Q: The target is a SpoU-type tRNA/rRNA methyltransferase domain-containing protein from Bacilli.

Target sequence: MTNHVVLYEPLMPANTGNIARTCAGTDTVLDLIEPLGFSLDDKHMKRAGLDYWDKVKINKHDSLEDFFSYIAS

Starting nanobody, numbered sequentially: QVQLVESGGGLVQAGGSLRLSCAASGFVEGIDIVAWYRQAPGKEREWVAAIDLITGKLRYADSVKGRFTISRDNAKNTVYLQMNSLKPEDTAVYYCNVFVRIYPDAYLPYWGQGTQVTVSA

Modelled complex:
């Protein structure tokens, strides 16, 4: 059983960073549902505390419907 | 933690109707999204319908549009799936899936145990 945390259209990079850090520490997959309210470039990620991003298994989904189809399998 | 009980499954003839219930108990205040899935024998689980309890938005898979309706009863922490015009291909175990808010924009998914729906020709 793989643990998943779902980020639904996140607006705050700091909140995203906090969740990513937790997922990295617990071998938890992060399902990210677009749109995001921030950029994922290296500079914004560093400023927002997204320094553990590369250590988290992240699945990006273009919509909630796409996520529903993905998690069904 | 949240606990889910699906109910309402059973045997019904084609063209008939059933109403499934997903009742939540325990830590229910953060349930923002509820979805129904189904899995027929030998097939992959597929999404059926969803309700966003914050916005009221309803979503349906193409295979059930016009036949299934998802709704809620906030007083009972229960979400319903009304299934009309049932067909043999709707035969499956139906699962409730809820998304519980644990942090702004962040959710944990929880699954019920499933309820069997069998539609005879």
């Amino acid at each position: 059983m793989t643990n998943h945390v779902v980020l639904y259209e996140p607006l705050m990079p700091a909140n995203t960073g906090n969740i990513a850090r937790t997922c990295a520490g617990t071998d938890t997959v992060l399902d990210l549902i677009e749109p995001l309210g921030f950029s994922l470039d290296d500079k914004h990620m560093k400023r927002a505390g997204l320094d553990y991003w590369d250590k988290v298994k992240i699945n990006k989904h273009d919509s909630l419907e796409d996520f529903f189809s993905y998690i069904a399998s | 933690q949240v606990q889910l009980v699906e109910s309402g499954g059973g045997l019904v003839q084609a063209g008939g109707s059933l109403r499934l219930s997903c009742a939540a108990s325990g830590f229910v205040e953060g349930i923002d999204i509820v979805a129904w899935y189904r899995q027929a024998p030998g097939k992959e689980r597929e999404w059926v319908a969803a309700i966003d309890l914050i916005t009221g938005k309803l979503r349906y898979a193409d295979s059930v549009k016009g036949r299934f309706t998802i709704s809620r009863d906030n007083a009972k922490n229960t979400v319903y799936l009304q299934m009309n015009s049932l067909k043999p291909e709707d035969t499956a175990v139906y699962y409730c899936n809820v998304f519980v808010r644990i942090y702004p924009d962040a959710y944990l998914p929880y699954w019920g145990q499933g309820t069997q729906v069998t539609v005879s020709a």

A: Every structure and every effect on binding here is a computed prediction, not a measurement.

Q: Is the design with R59K, F99V and Y103H predicted to bind less well than the starting sequence?

A: Yes, far less well. In the starting nanobody, CDR2's Arg59 forms a salt bridge with the target's Glu65. In CDR3, Phe99 rests against target Val6, Phe67 and Phe68, and Tyr103 hydrogen-bonds to target Asn15 and Asn18. The variant has no reliable pose, so no single swap can be blamed.

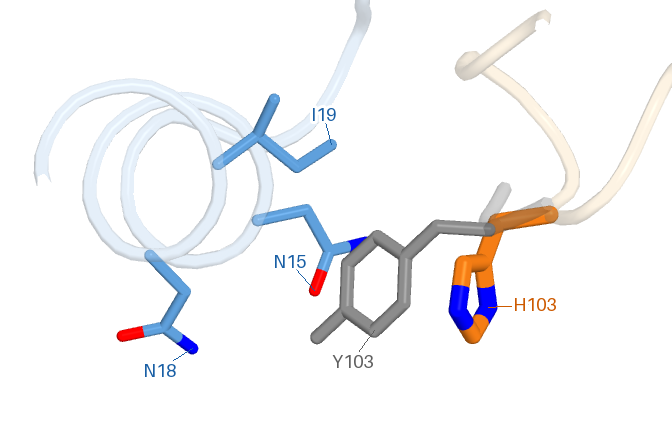
Y103H is shown with target Asn15, Asn18 and Ile19, the old side chain in gray, the new in orange and the target in blue. Only one of the repeated predictions is pictured each time, with dashes for its possible hydrogen bonds; some don't hold up in repeat predictions, and the text doesn't count them.

Q: Do A106V, L108A and P109F, all in CDR3, make a poorer predicted binder?

A: Yes, a poorer one. The binder's Ala106, Leu108 and Pro109 lie against target Ile19, Val5 and His4, respectively. Resizing all three may spoil the loop's fit, though the new pose is too uncertain to tell.

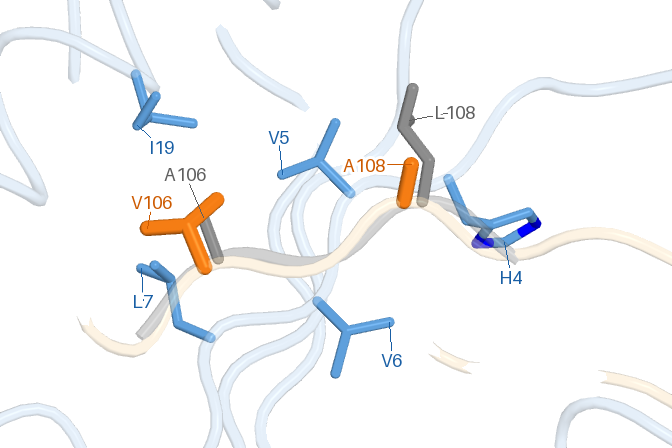
A106V and L108A appear with target His4, Val5, Val6, Leu7 and Ile19.

Q: Are R59I, P104T and A106N likely to strengthen binding?

A: No, they probably weaken it greatly. Isoleucine cannot keep the salt bridge to target Glu65, and asparagine brings a polar group to a spot facing the target's hydrophobic Ile19. The binder's Pro104 only grazes target Asn15. With no dependable pose, the cause stays open.

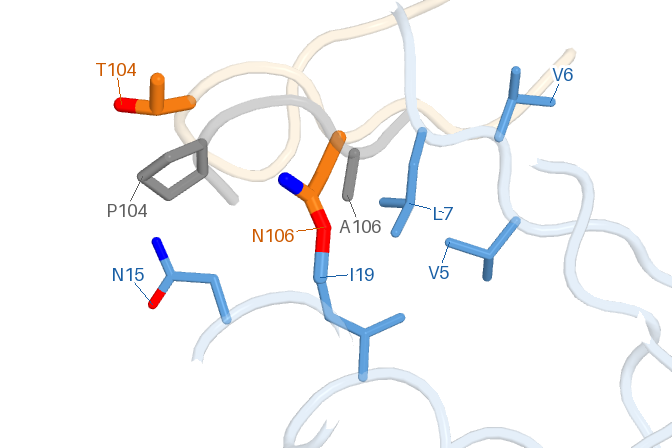
A106N and P104T appear with target Val5, Val6, Leu7, Asn15 and Ile19.

Q: How would you tag the prediction for I33F in CDR1: better, worse or tie?

A: Better. The binder's Ile33 only brushes target Leu64 and Phe68, whereas phenylalanine packs against Tyr8 and Leu64. The larger ring seems to reach a hydrophobic surface that isoleucine leaves underused. This design becomes the parent sequence.

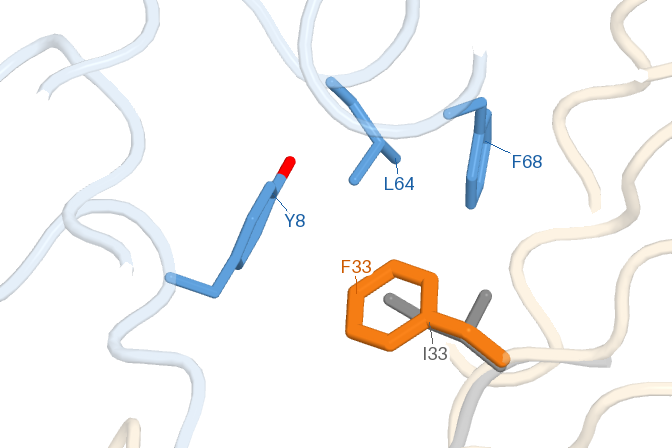
I33F appears with target Tyr8, Leu64 and Phe68.

Q: Could D105Y in CDR3 boost binding?

A: No, it likely reduces it. Like aspartate, tyrosine keeps a backbone hydrogen bond with target Tyr8 and touches Pro10, and it adds packing on Leu11. But the binder's Tyr103 loses its hydrogen bonds to target Asn15 and Asn18, so the ring may cost more nearby than it gains.

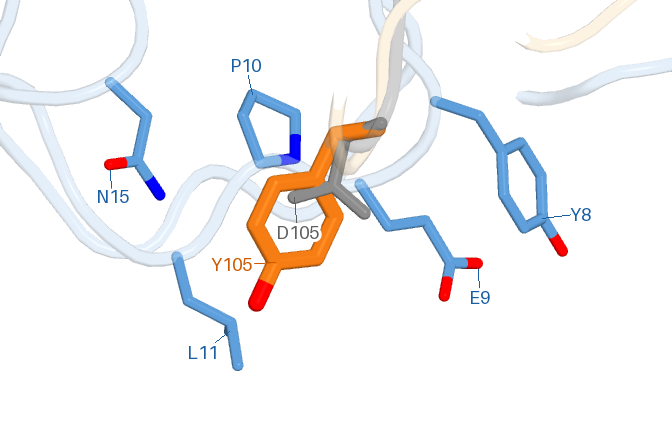
D105Y appears with target Tyr8, Pro10, Leu11 and Asn15.

Q: Are A50P, D105N, L108I and P109A expected to make the complex less stable?

A: Yes, much less stable, and no clear pose emerges. CDR2's Ala50 sits against target Phe68, and proline could distort the backbone there. The CDR3 swaps remove a charge beside target Pro10 and alter the residues facing Val5 and His4. Their effects cannot be separated.

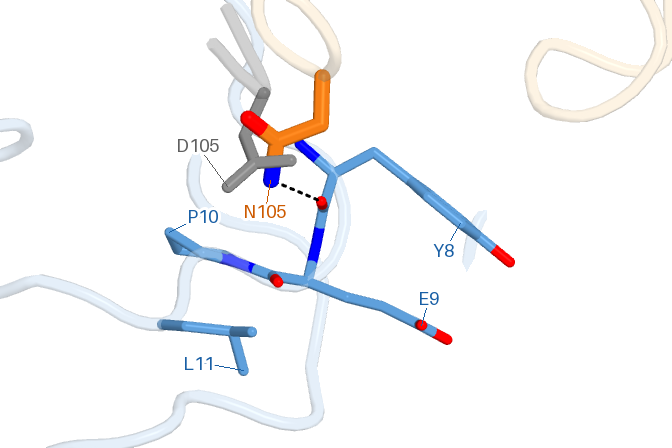
D105N appears with target Tyr8, Glu9, Pro10 and Leu11.

Q: With A35S, A50L and Y107L, is the design predicted to bind less well than the parent sequence?

A: Yes, far less well. The binder's Ala35, in CDR1, and Ala50 both touch target Phe68, while CDR3's Tyr107 pairs its backbone with target Val6 and leans on Tyr8. Serine adds polarity beside an aromatic ring and Leu50 adds bulk, but no trustworthy pose shows what matters.

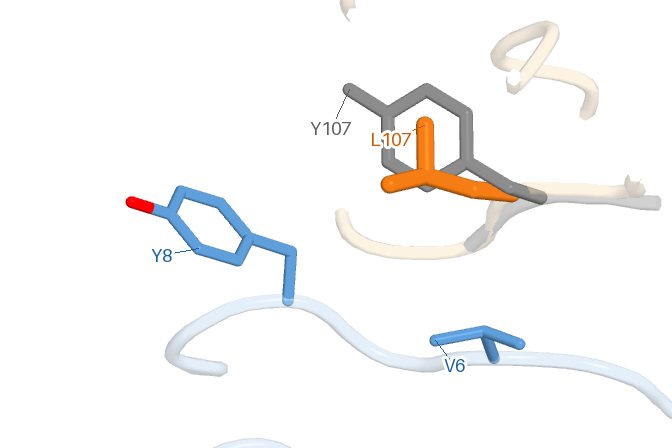
Y107L appears with target Val6 and Tyr8.

Q: Do F99L, P104I, D105E and L108I in CDR3 give a poorer predicted binder?

A: No, a better one, and all four enter the parent sequence. Ile104 gains a backbone hydrogen bond to target Asn15. Glu105 keeps aspartate's contacts and adds hydrogen bonds to Asn15 and the Leu11 backbone, plausibly through its longer reach. Framework Trp111 now meets target Ile71.

There are losses too. Leu99 retains only target Phe67, Ile108 hardly touches Val5, and Tyr103 gives up its hydrogen bonds and its packing on Ile19. The gain belongs to the set as a whole.

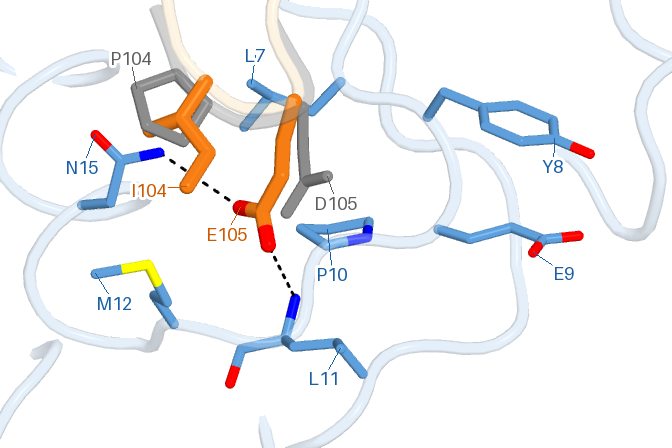
D105E and P104I appear with target Tyr8, Pro10, Leu11, Met12 and Asn15.

Q: Are F33L, I104N and I108V likely to strengthen binding?

A: No, they probably weaken it sharply. Leu33 packs on target Leu64 and Phe68 but misses Tyr8. Binder positions 104 and 105 both lose their hydrogen bonds to target Asn15, and Ala35 leaves Phe68. Val108 stays as peripheral as isoleucine. The design seems to loosen at both CDR1 and CDR3.

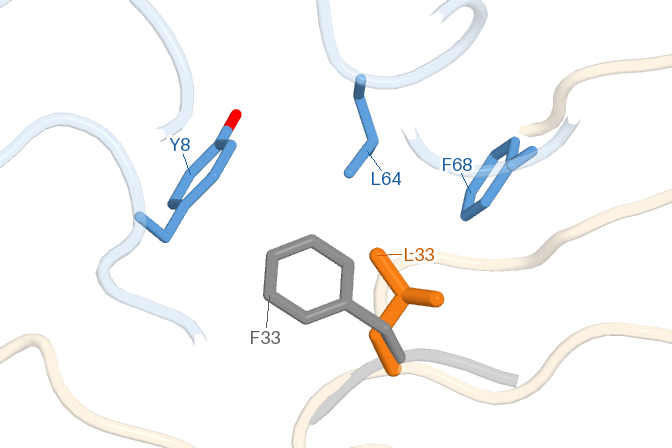
F33L appears with target Tyr8, Leu64 and Phe68.

Q: Better, worse or tie: what is predicted for Y103R, I104R, Y107I and P109N?

A: Worse, by a wide margin. Two positive charges replace the binder residues beside target Asn15, the ring against target Tyr8 goes, and the proline facing His4 turns polar. That remodels much of CDR3, and the pose is too doubtful to single out a cause.

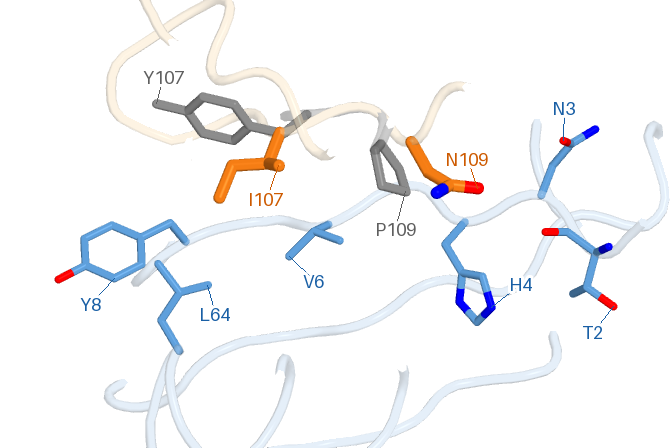
Y107I and P109N appear with target His4, Val6, Tyr8 and Leu64.

Q: Could E105T alone boost binding?

A: No, it likely reduces it. Threonine preserves the backbone pairing with target Tyr8 and the contact with Pro10, but loses glutamate's hydrogen bonds to Leu11 and Asn15. The binder's Ile104 also lets go of Asn15, and Ala35 of Phe68. Threonine is probably too short to bridge this part of the target.

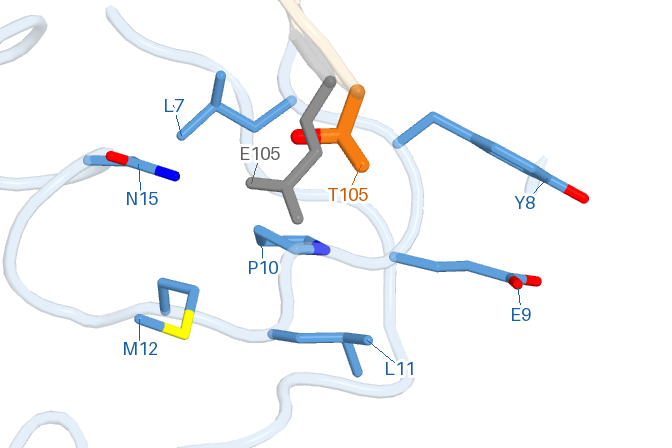
E105T appears with target Tyr8, Pro10, Leu11, Met12 and Asn15.

Q: Do V34M, Y103A, I104D and E105A lower the predicted stability of the complex?

A: Yes, it becomes less stable. Ala105 cannot make glutamate's side-chain hydrogen bonds, Asp104 loses the backbone bond to target Asn15, and Ala103 no longer reaches that residue. Ala35 also leaves target Phe68. CDR1 position 34 has no lasting contact either way, so the weaker hold around Asn15 is a plausible explanation.

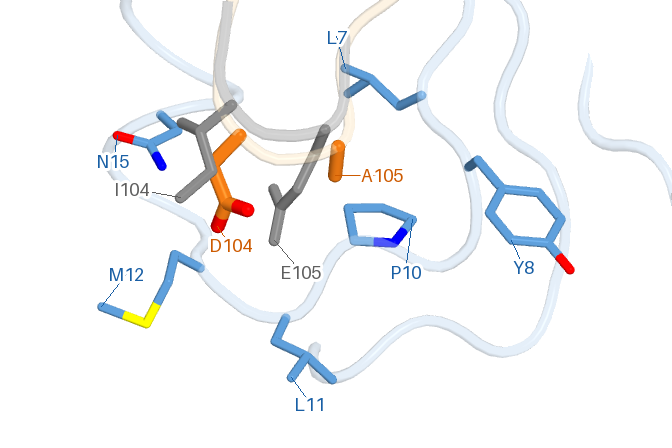
E105A and I104D appear with target Tyr8, Pro10, Leu11, Met12 and Asn15.

Q: Is the design with F33I, Y103L, I104A and E105S expected to bind less well?

A: Yes, less well. Returning to Ile33 trades target Tyr8 for Phe68. Leu103 shifts from target Asn15 to Ile19, Ala104 loses steady contact, and Ser105 lacks the bonds to Leu11 and Asn15. Binder Ala35 slips off Phe68 again. Both the ring at 33 and the glutamate at 105 are gone, and either loss could contribute.

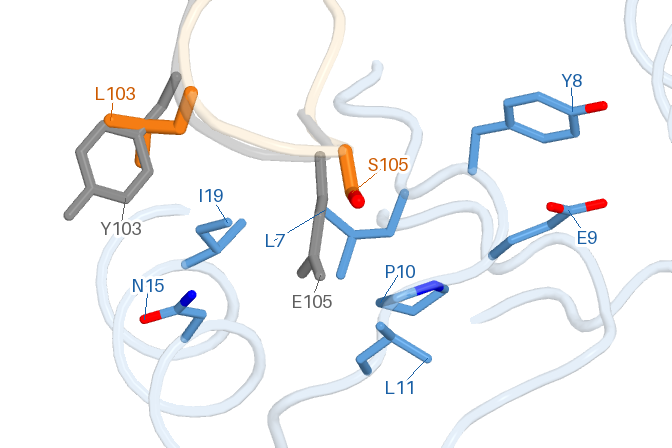
E105S and Y103L appear with target Tyr8, Pro10, Leu11, Asn15 and Ile19.

Q: Do E29D, E105G and I108L make a poorer predicted binder?

A: Yes, a poorer one. Gly105 keeps only the backbone pairing with target Tyr8, and Ile104 loses its bond to target Asn15. Leu108 regains packing on target Val5, apparently too little to compensate. CDR1 position 29 stays clear of the target with either acid.

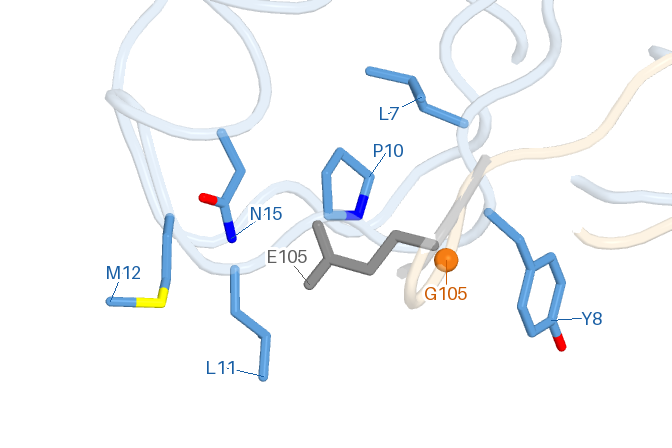
E105G appears with target Tyr8, Pro10, Leu11, Met12 and Asn15.

Q: Is A106S likely to strengthen binding?

A: No, it is probably neutral, so alanine stays. Both small side chains merely skim target Val6, Leu7 and Ile19. The binder's Glu105 loses its hydrogen bond to target Asn15 without an evident penalty, which suggests that this one bond is dispensable.

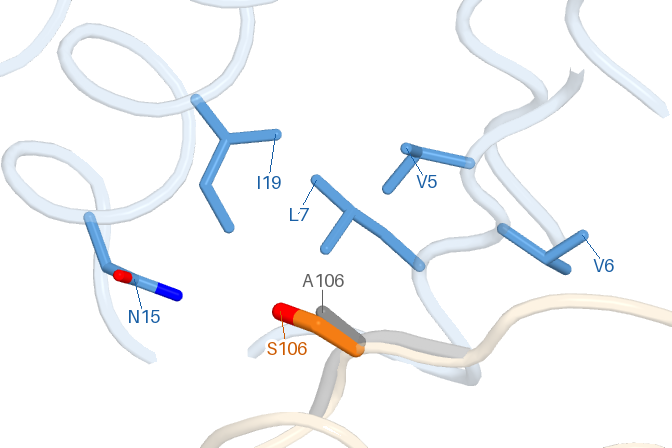
A106S appears with target Val5, Val6, Leu7, Asn15 and Ile19.

Q: Which tag fits the prediction for A50L, Y107S and P109I: better, worse or tie?

A: Better, and all three join the parent sequence. Leu50 covers target Leu64 as well as Phe68. Where Pro109 touches His4, isoleucine packs against the hydrophobic Val6, Phe67 and Ile71. Ser107 gives up the contact with target Tyr8 but keeps the backbone pairing with Val6. Binder Phe33 and Leu99 also gain Phe68, and Leu99 regains Val6, while Tyr37, Arg45 and Arg59 shed some packing.

Fuller coverage of the hydrophobic face probably explains the gain. A50L also appears in an earlier, much weaker design, so its company seems to matter.

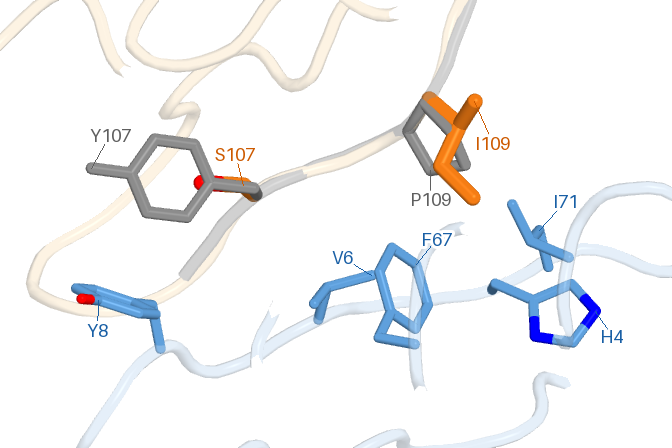
P109I and Y107S appear with target His4, Val6, Tyr8, Phe67 and Ile71.

Q: Could N97R, L99V, Y103S and I108Q in CDR3 boost binding?

A: No, they likely reduce it greatly. Arg97 puts a long, charged side chain near target Phe68 and Ile71, and Val99 shortens a residue that packs on Val6, Phe67 and Phe68. Polar residues also replace Tyr103, now against target Ile19, and the peripheral Ile108. Disrupted hydrophobic packing is only a guess, since the pose is unresolved.

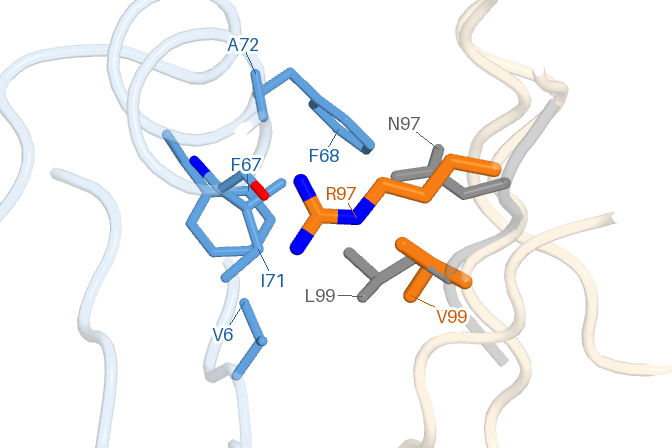
L99V and N97R, laid onto the parent sequence's pose, appear with target Val6, Phe67, Phe68, Ile71 and Ala72.

Q: Is Y103L alone expected to make the complex less stable?

A: No, stability is about the same, and tyrosine stays. Leucine loses the packing on target Ile19 and finds no lasting replacement, so that contact appears to contribute little.

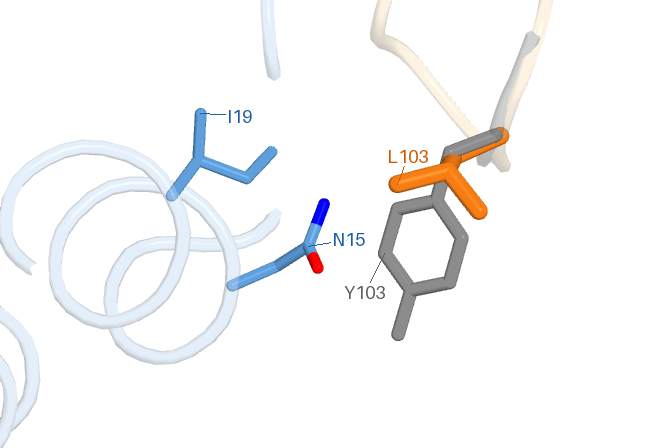
Y103L appears with target Asn15 and Ile19.

Q: Which design comes out best overall?

A: The one carrying I33F, A50L, F99L, P104I, D105E, Y107S, L108I and P109I. It is predicted to bind far better than the start, with moderate confidence in the interface.

Final sequence: QVQLVESGGGLVQAGGSLRLSCAASGFVEGIDFVAWYRQAPGKEREWVALIDLITGKLRYADSVKGRFTISRDNAKNTVYLQMNSLKPEDTAVYYCNVLVRIYIEASIIYWGQGTQVTVSA

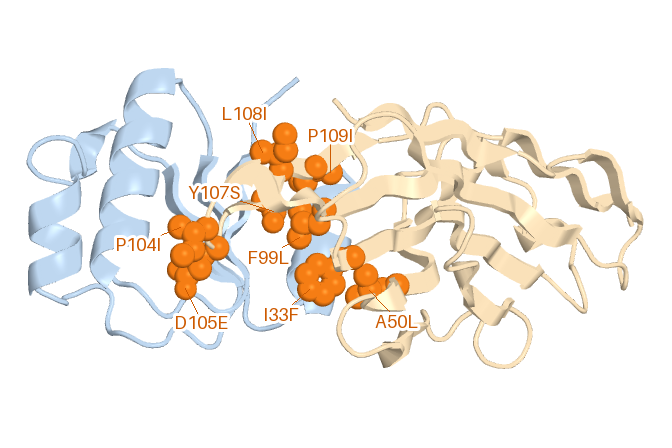
The whole final complex shows the target in pale blue, the binder in pale orange and the changed side chains as orange spheres.

Q: What does this target want from a binder?

A: The predictions favor broad hydrophobic coverage of target Val6, Tyr8, Leu64, Phe67, Phe68 and Ile71. On the binder, that means an aromatic ring at 33, the only gain isolated by a single swap, and aliphatic residues at 50, 99 and 109. Ala35, Tyr37 and Trp111 complete the patch, and Arg59 pairs with target Glu65 at its edge.

In CDR3, the predictions favor a long acidic side chain at 105, touching target Pro10 and Met12 and hydrogen-bonding to the Leu11 backbone. Backbone bonds from Ile104 to target Asn15 and from Ser107 to Val6 also hold the loop. Position 103 tolerates leucine, and 106 tolerates serine.

They disfavor tyrosine or threonine at 105. With less certainty, because the swaps come in groups, they also argue against tiny residues at 105, losing the ring at 33, valine at 99, replacing Arg59, and adding charge or polarity beside the hydrophobic patch.